The binder, a nanobody, covers a surface of a GAF domain-containing protein from Faecalibaculum where a β-strand lies beside a short helix and the surrounding loops. All structures and binding effects described here are computed, and none has been measured.

Target sequence: MNNTPDTLLAAQAQALCDTPHSLSAICNILALIYWSADSINWAGLYFTDPDGSLYLGPFVGKSACMEIAAGTGVVGTCASRKEPLLVPDVHAFPGHIACDSESRSEAVFPLMQDETVIAVLDIDCLQTDGITPDQFRSFQTIAGLIADLPAKEGNLRSGLSSAD

Starting binder sequence: EVQLVESGGGLVRAGGSLRLSCAASLRAPRLSINSMGWFRQDPGKEREFVAAIYIANGITSYPDSVKGRFTISKDNARNAVYLQMNNLKPEDTAVYYCAVAVYDSETGIIKAYWGQGTQVTVSS

Folding the sequences together gives this model.
């Protein structure tokens, strides 16, 4: 089955949230998104810093840019606007940050905590217009699930150290 | 819904300068400009990114091939951007296309719109 129905995908993501291990849930949810359609070639999170810049979090796909300057690219625009964005053709987006030249379309979703963007969920597809409206809605629901995971974010941002 | 008016371009000797301009008009309040810029294209090749500016914060972006020689600027009152191209080289010869990324608040889609293209020719 190359494409998972949207209602099923969100339900599967919600089931993965039933754990005290938020990082494990995030990693499994990203894998779920990545394998939900043949065309998806990258799914991951970028964490925000207070200055509006972002840095790479967990992901599935090829190596990507580790840092994104505040307000730049699709991800930076999402964080600045605090709104989900769907970009049908990233190669036509002036200022697009091309971390993977094979990606042609992109959807991004802010993870909100009190009016602050704490992370951005970023999903890339190999084709232009590769993300349908139904997928976009499902991914937005999933972004909300990730944002609501228990606030052990220190584990998500501290790397491998448990001293924090 | 979105119309672009491009101007500028022409023939110039190596080392010379040209200034391109691009103005966008949006026909609906739900639409807003996210970024504007230029791409250029040689016959038979894909379009190459040249310069971009984010309208809200003024941040600019350039590839190494033009950095330091090209400068993009904006005029928010006119929804217009300008590309000042200095120290032009024969390899800058191309058709230059204005591009505008327009956000639609009803759908969340950022869609690109292209100008008709402006020929820039740099002779040795």

Residues are numbered sequentially along each chain, not by an antibody scheme. In the starting model, the binder's CDR3 loop pairs with the target strand at Leu86, CDR2 rests against target Thr72, and residues from across the binder surround target Ala92, Phe93 and Pro94. Each variant is made from, and compared with, the parent sequence, meaning the best design up to that point.

The first variant is Glu106Asp/Gly108Tyr, in CDR3. Glu106 has no lasting contact with the target, while Gly108 forms a main-chain hydrogen bond with target Leu86. With these edits, the binder is expected to bind more tightly. Tyr108 keeps that bond and lays its ring against target Pro84 and Phe136, whereas Asp106 stays unengaged. Covering this nonpolar patch is the likely benefit, although the edits are not tested separately. Both enter the parent sequence.

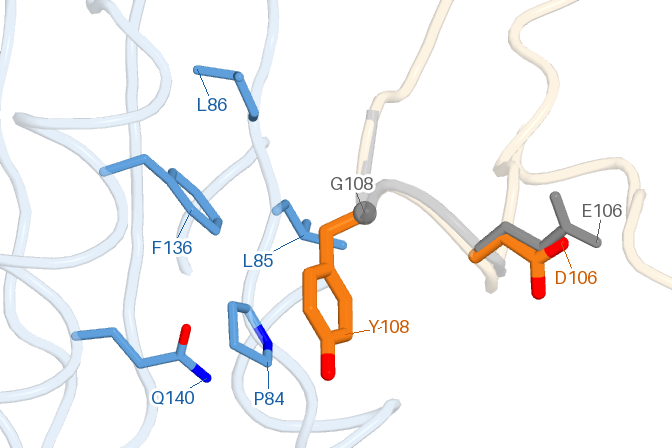
Gly108Tyr and Glu106Asp, with old side chains in gray, new ones in orange, and target residues including Pro84, Leu86 and Phe136 in blue. Each close-up shows one of several predicted models, with close polar atoms joined by dashes; the text goes by what most predictions agree on, which may be fewer bonds.

Ala101Ser/Tyr108Val replaces that tyrosine along with a CDR3 alanine that grazes target Pro94. For this variant, the predicted affinity declines. Val108 reaches the same target residues as the tyrosine, and Ser101 only brushes target Phe93 and Pro94. Valine may cover the patch less fully, or the serine hydroxyl may be poorly suited to its nonpolar neighbors.

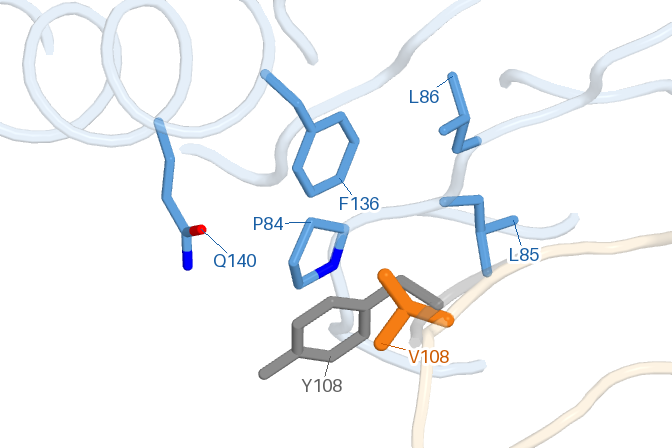
Tyr108Val beside target Pro84, Leu86 and Phe136.

Asn57Ala/Ile109Arg alters a CDR2 asparagine in light contact with target Ala70 and Gly71, and a CDR3 isoleucine lying against target Leu86 and Pro88. The modelled grip on the target loosens. Ala57 has no steady partner, while Arg109 keeps the isoleucine's neighbors and adds a salt bridge to target Asp129. The new charge pair may not repay the loss of a compact hydrophobic side chain, though the asparagine edit could also contribute.

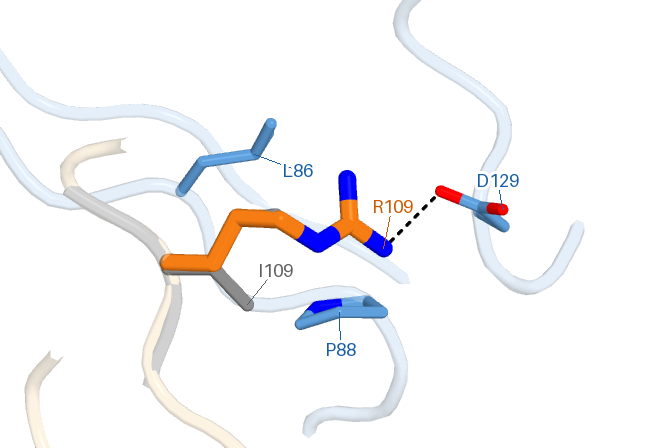
Ile109Arg with target Leu86, Pro88 and Asp129.

Tyr54Phe removes the hydroxyl from a CDR2 residue that contacts target Thr72, Phe93 and Gly95 and hydrogen-bonds to the backbone of target Gly73 and Gly95. With this edit, the binder is expected to bind less tightly. The ring keeps its neighbors, but both hydrogen bonds disappear, which suggests that the hydroxyl helps fasten CDR2 to the target loops.

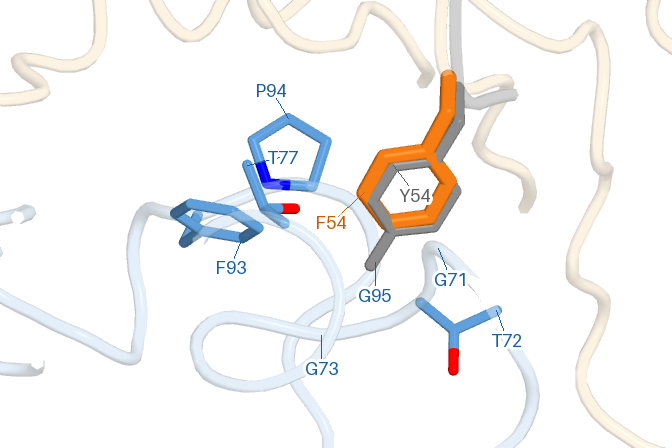
Tyr54Phe among target Thr72, Gly73, Phe93 and Gly95.

Ala52Tyr/Tyr108Leu changes a CDR2 alanine resting on target Pro94 and the tyrosine covering target Pro84 and Phe136. The computed affinity declines sharply. Tyr52 touches target Pro94 and Gly95, and Leu108 retains the tyrosine's partners, but binder Ser35 no longer sits against the target's Pro94. A large ring at position 52 may crowd this site, and the lost ring at 108 may add to the cost.

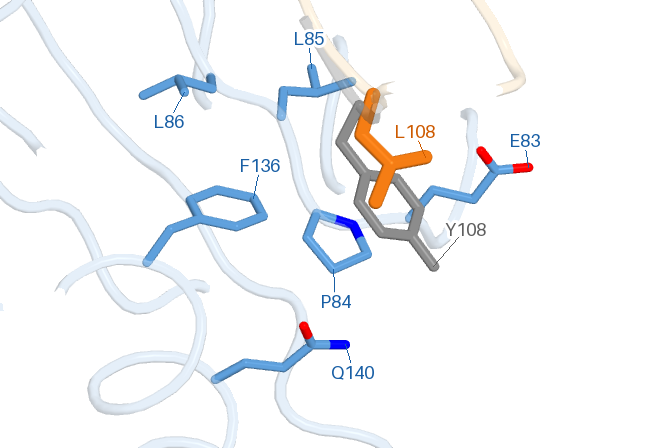
Tyr108Leu with target Pro84, Leu86 and Phe136.

Ala112Val enlarges a CDR3 side chain that meets target Ala92. The predicted grip of this variant tightens. Val112 keeps that contact, and elsewhere binder Ala101 settles against target Pro94 and binder Ile110 against target Val87. The added nonpolar bulk appears to improve the fit of CDR3 as a whole. The edit is carried forward.

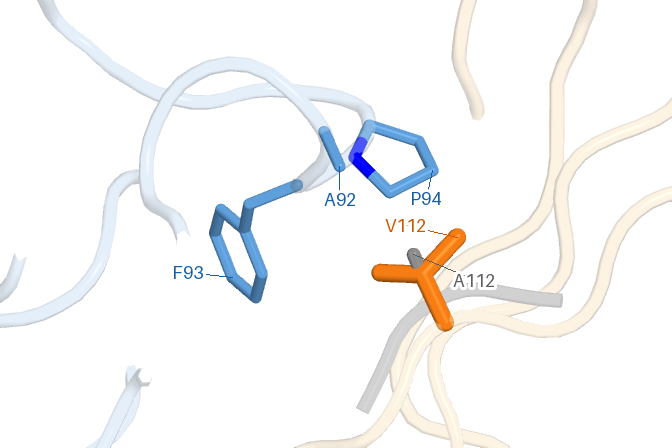
Ala112Val next to target Ala92, Phe93 and Pro94.

Tyr54Phe is next made in the updated parent sequence, where the tyrosine still bonds to the backbone of target Gly73 and Gly95. The binder is again expected to bind less tightly. Phe54 lies against target Thr72, Gly73, Phe93 and Gly95 without hydrogen-bonding, so ring contact alone seems unable to replace the hydroxyl.

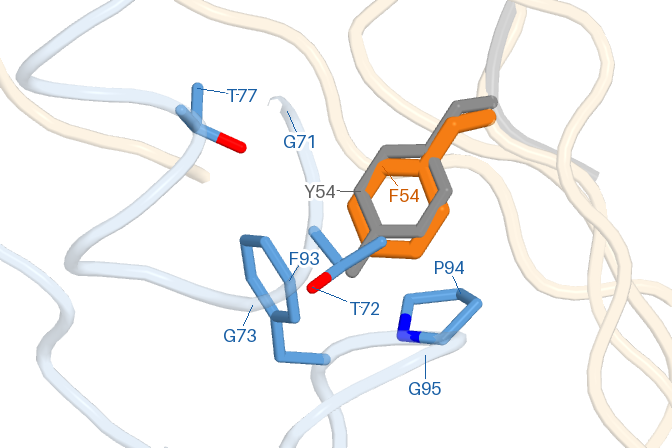
Tyr54Phe and the target residues around Gly73 and Gly95.

Met36Glu/Gly37Met changes adjacent CDR1 residues, each in marginal contact with target Pro94. For this variant, the predicted affinity falls steeply. Glu36 makes no sustained contact, and Met37 only skims target Ala92 and Phe93. Binder Ser35 loses its hydrogen bond to target Pro94, while binder Phe39 and Ala101 lose their hold on target Ala92 and Pro94, respectively. Position 36 usually faces the nanobody core, so a buried charge, the bulk at 37, or both may distort the binding face.

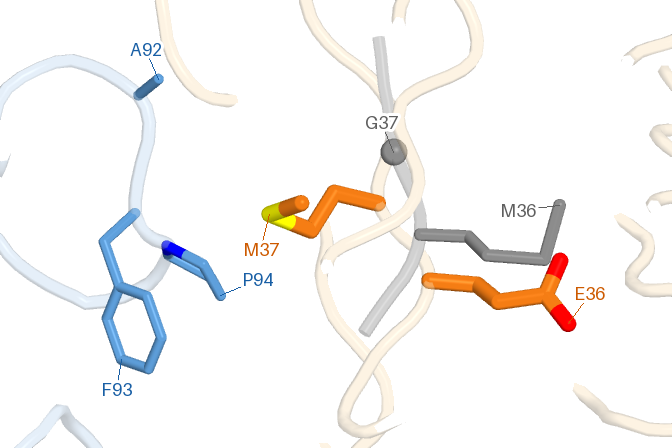
Met36Glu and Gly37Met with target Ala92, Phe93 and Pro94.

Tyr54Asp/Ala101Phe replaces the tyrosine bonded to the target loops and the alanine lying on target Pro94. The modelled grip loosens greatly. Asp54 merely grazes target Gly71. Phe101 reaches target Ala92, Phe93 and Pro94, but the binder loses the Ser35 hydrogen bond and Phe39 contact with that proline, as well as the Ile110 contact with target Val87. Removing the tyrosine is probably costly, and the new ring may displace its neighbors.

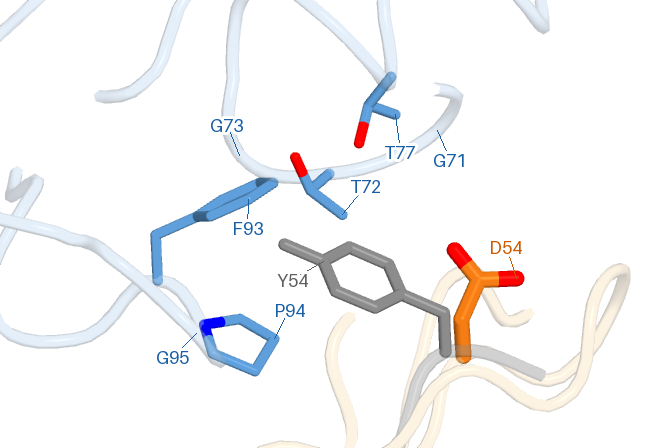
Tyr54Asp with target Gly71, Thr72, Phe93 and Gly95.

Ser32Thr/Val112Ile adds a carbon both to a CDR1 serine that hydrogen-bonds to target Arg81 and to the valine on target Ala92. With these edits, the binder is expected to bind about as tightly as before. Both interactions persist, although binder Ala101 eases off target Pro94. The conservative changes seem to be tolerated, unless their effects cancel, and the parent sequence is retained.

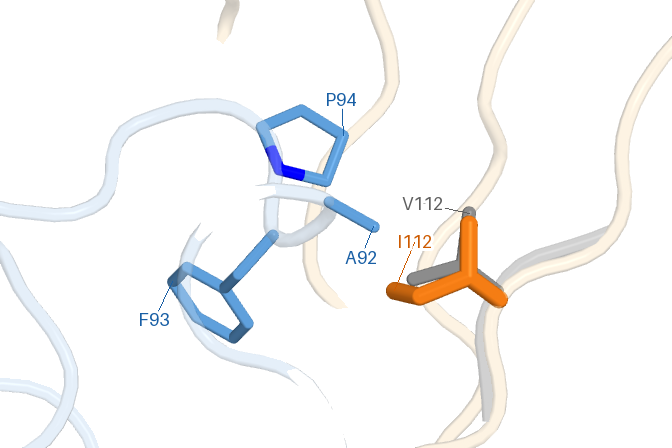
Val112Ile beside target Ala92, Phe93 and Pro94.

Ile109Phe puts an aromatic ring in place of the isoleucine on target Leu86 and Pro88. The computed affinity declines. Phe109 touches the same residues, so the contacts alone do not explain the result. One possibility is that β-branched isoleucine better suits this strand-like stretch of CDR3.

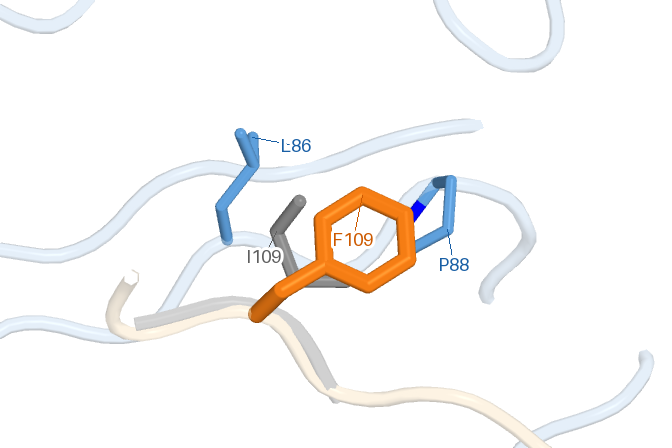
Ile109Phe with target Leu86 and Pro88.

Gly37Pro replaces the CDR1 glycine that lies just within reach of target Pro94. The predicted grip loosens markedly. Pro37 meets that proline, binder Tyr54 shifts a hydrogen bond from target Gly95 to Pro94, and binder Tyr108 gains contact with target Glu83. However, the binder's Ser35 hydrogen bond and Phe39 contact with target Pro94 are lost. Like the Met37 variant, this suggests that there is little room for a side chain here, and proline may also strain the backbone.

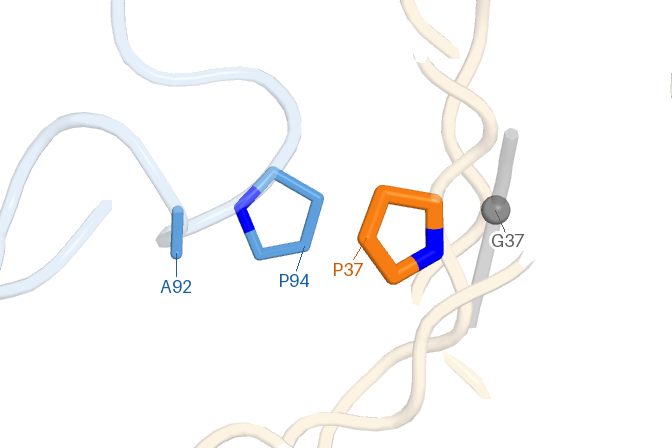
Gly37Pro near target Ala92 and Pro94.

Tyr108Arg introduces a charge where the tyrosine covers target Pro84 and Phe136. With this edit, the binder is expected to bind less tightly. Arg108 keeps those contacts and the main-chain bond and forms a salt bridge with target Glu83, but binder Tyr103 loses a hydrogen bond to the backbone of target Pro84. A preference for an aromatic ring on this patch would fit every variant tried at 108.

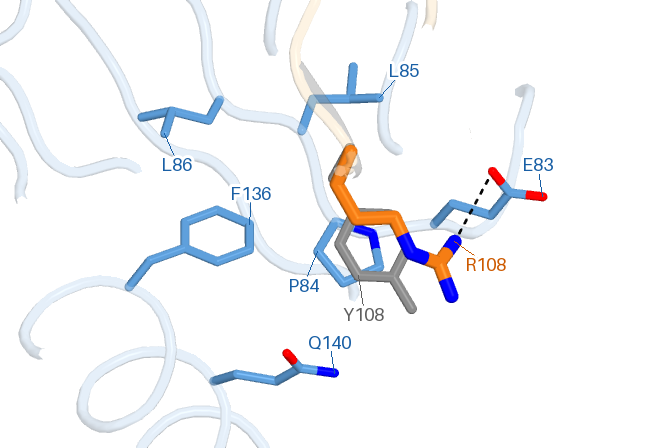
Tyr108Arg with target Glu83, Pro84 and Phe136.

Tyr54Phe/Lys111Pro removes the hydroxyl bonded to target Gly73 and Gly95 and replaces a CDR3 lysine that has no stable target contact. The predicted affinity drops substantially. Phe54 lacks both hydrogen bonds and the contact with target Phe93. Pro111 stays clear of the target, yet binder Tyr103 loses its bond to target Pro84 and binder Ile110 leaves target Val87. Since Tyr54Phe alone costs less, proline probably adds to the loss by constraining the CDR3 backbone.

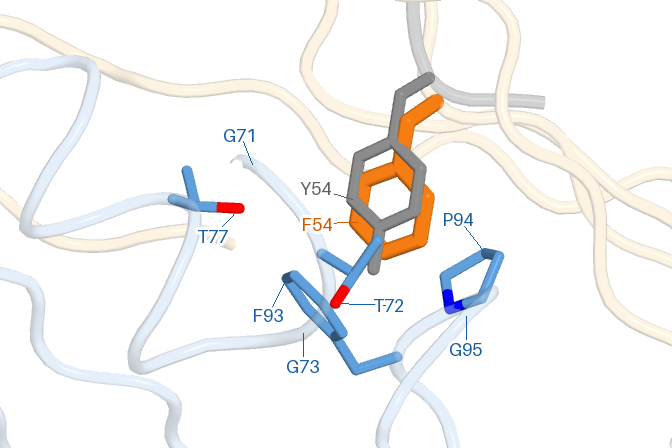
Tyr54Phe alongside target Thr72, Gly73, Phe93 and Gly95.

Tyr103Lys/Ile109Leu lies within CDR3. Tyr103 rests against target Arg81, Glu83 and Leu85 and hydrogen-bonds to target Glu83 and the Pro84 backbone, while Ile109 contacts target Leu86 and Pro88. The modelled grip becomes much looser. Lys103 forms a salt bridge with target Glu83 but loses the backbone bond and brings its positive charge near target Arg81. Leu109 keeps the isoleucine's partners, and binder Phe49 gains contact with target Gly95. Repulsion and the missing ring are plausible causes, although the leucine's share is unresolved.

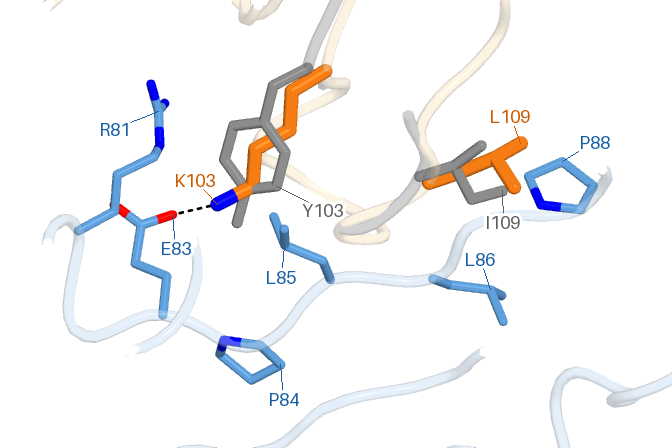
Tyr103Lys and Ile109Leu with target Arg81, Glu83, Leu85, Leu86 and Pro88.

Ser35Asn lengthens the CDR1 residue that touches target Pro94 and hydrogen-bonds to its backbone. With this edit, the binder is expected to bind more tightly. Asn35 preserves the bond and lies against target Phe93, while binder framework residue Phe49 engages target Pro94 and Gly95. In exchange, binder Tyr54 gives up its bond and contact with target Gly95, and binder Ala101 its contact with target Pro94. The longer polar side chain may let the target loop seat more favorably overall. The edit joins the parent sequence.

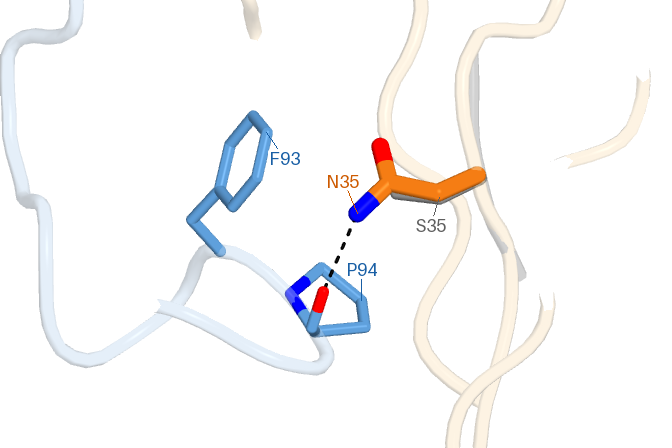
Ser35Asn beside target Phe93 and Pro94.

Asn35Ile substitutes a similarly sized nonpolar residue for the asparagine that touches target Phe93 and bonds to target Pro94. The computed affinity declines sharply. Ile35 contacts both residues, but its side chain cannot hydrogen-bond, and binder Tyr54 parts from target Phe93. The position probably needs a donor for the proline's carbonyl, which serine and asparagine both supply.

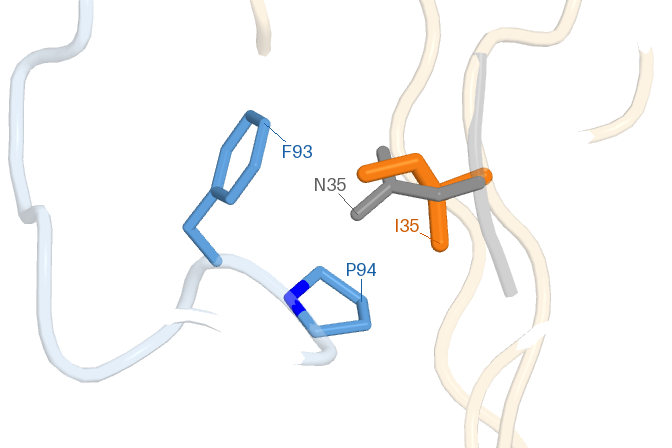
Asn35Ile beside target Phe93 and Pro94.

The best design overall is Ser35Asn/Glu106Asp/Gly108Tyr/Ala112Val. It is predicted to bind far better than the starting binder, and its interface is modelled with confidence.

Final binder sequence: EVQLVESGGGLVRAGGSLRLSCAASLRAPRLSINNMGWFRQDPGKEREFVAAIYIANGITSYPDSVKGRFTISKDNARNAVYLQMNNLKPEDTAVYYCAVAVYDSDTYIIKVYWGQGTQVTVSS

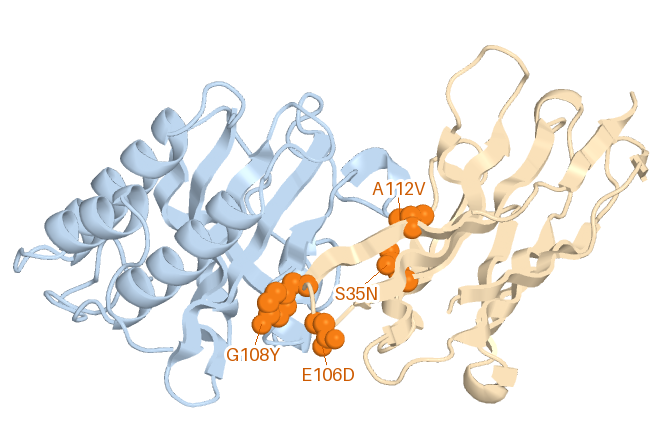
The whole final complex, with the target in pale blue, the binder in pale orange, and side chains that differ from the start as orange spheres.

Along the target strand, the predictions favor main-chain pairing of binder positions 108 and 110 with target Leu86, flanked by well-fitted hydrophobic side chains. These are tyrosine at 108 over target Pro84 and Phe136, isoleucine at 109 on target Leu86 and Pro88, and the unedited Ile110 on target Leu85 and Phe93. Tyrosine is also favored at 54 and, on less direct evidence, at 103, where it combines ring contact with a hydrogen bond to the target backbone. Around target Ala92 to Pro94, the preferred binder has a hydrogen-bond donor at 35, with asparagine the best of those tried, and a modest branched side chain such as valine at 112. It keeps glycine at 37 and, judging from paired edits, alanine at 52 and 101, which appears to leave room for its framework aromatics Phe39, Phe49 and Trp114 to meet the target.

The predictions disfavor removing the polar groups at 35 and 54, crowding target Pro94, and placing proline at 37 or, probably, 111. They also argue against trading the residues at 103, 108 or 109 for charged ones, since each variant that gains a salt bridge in this way is predicted to bind less well than its parent sequence.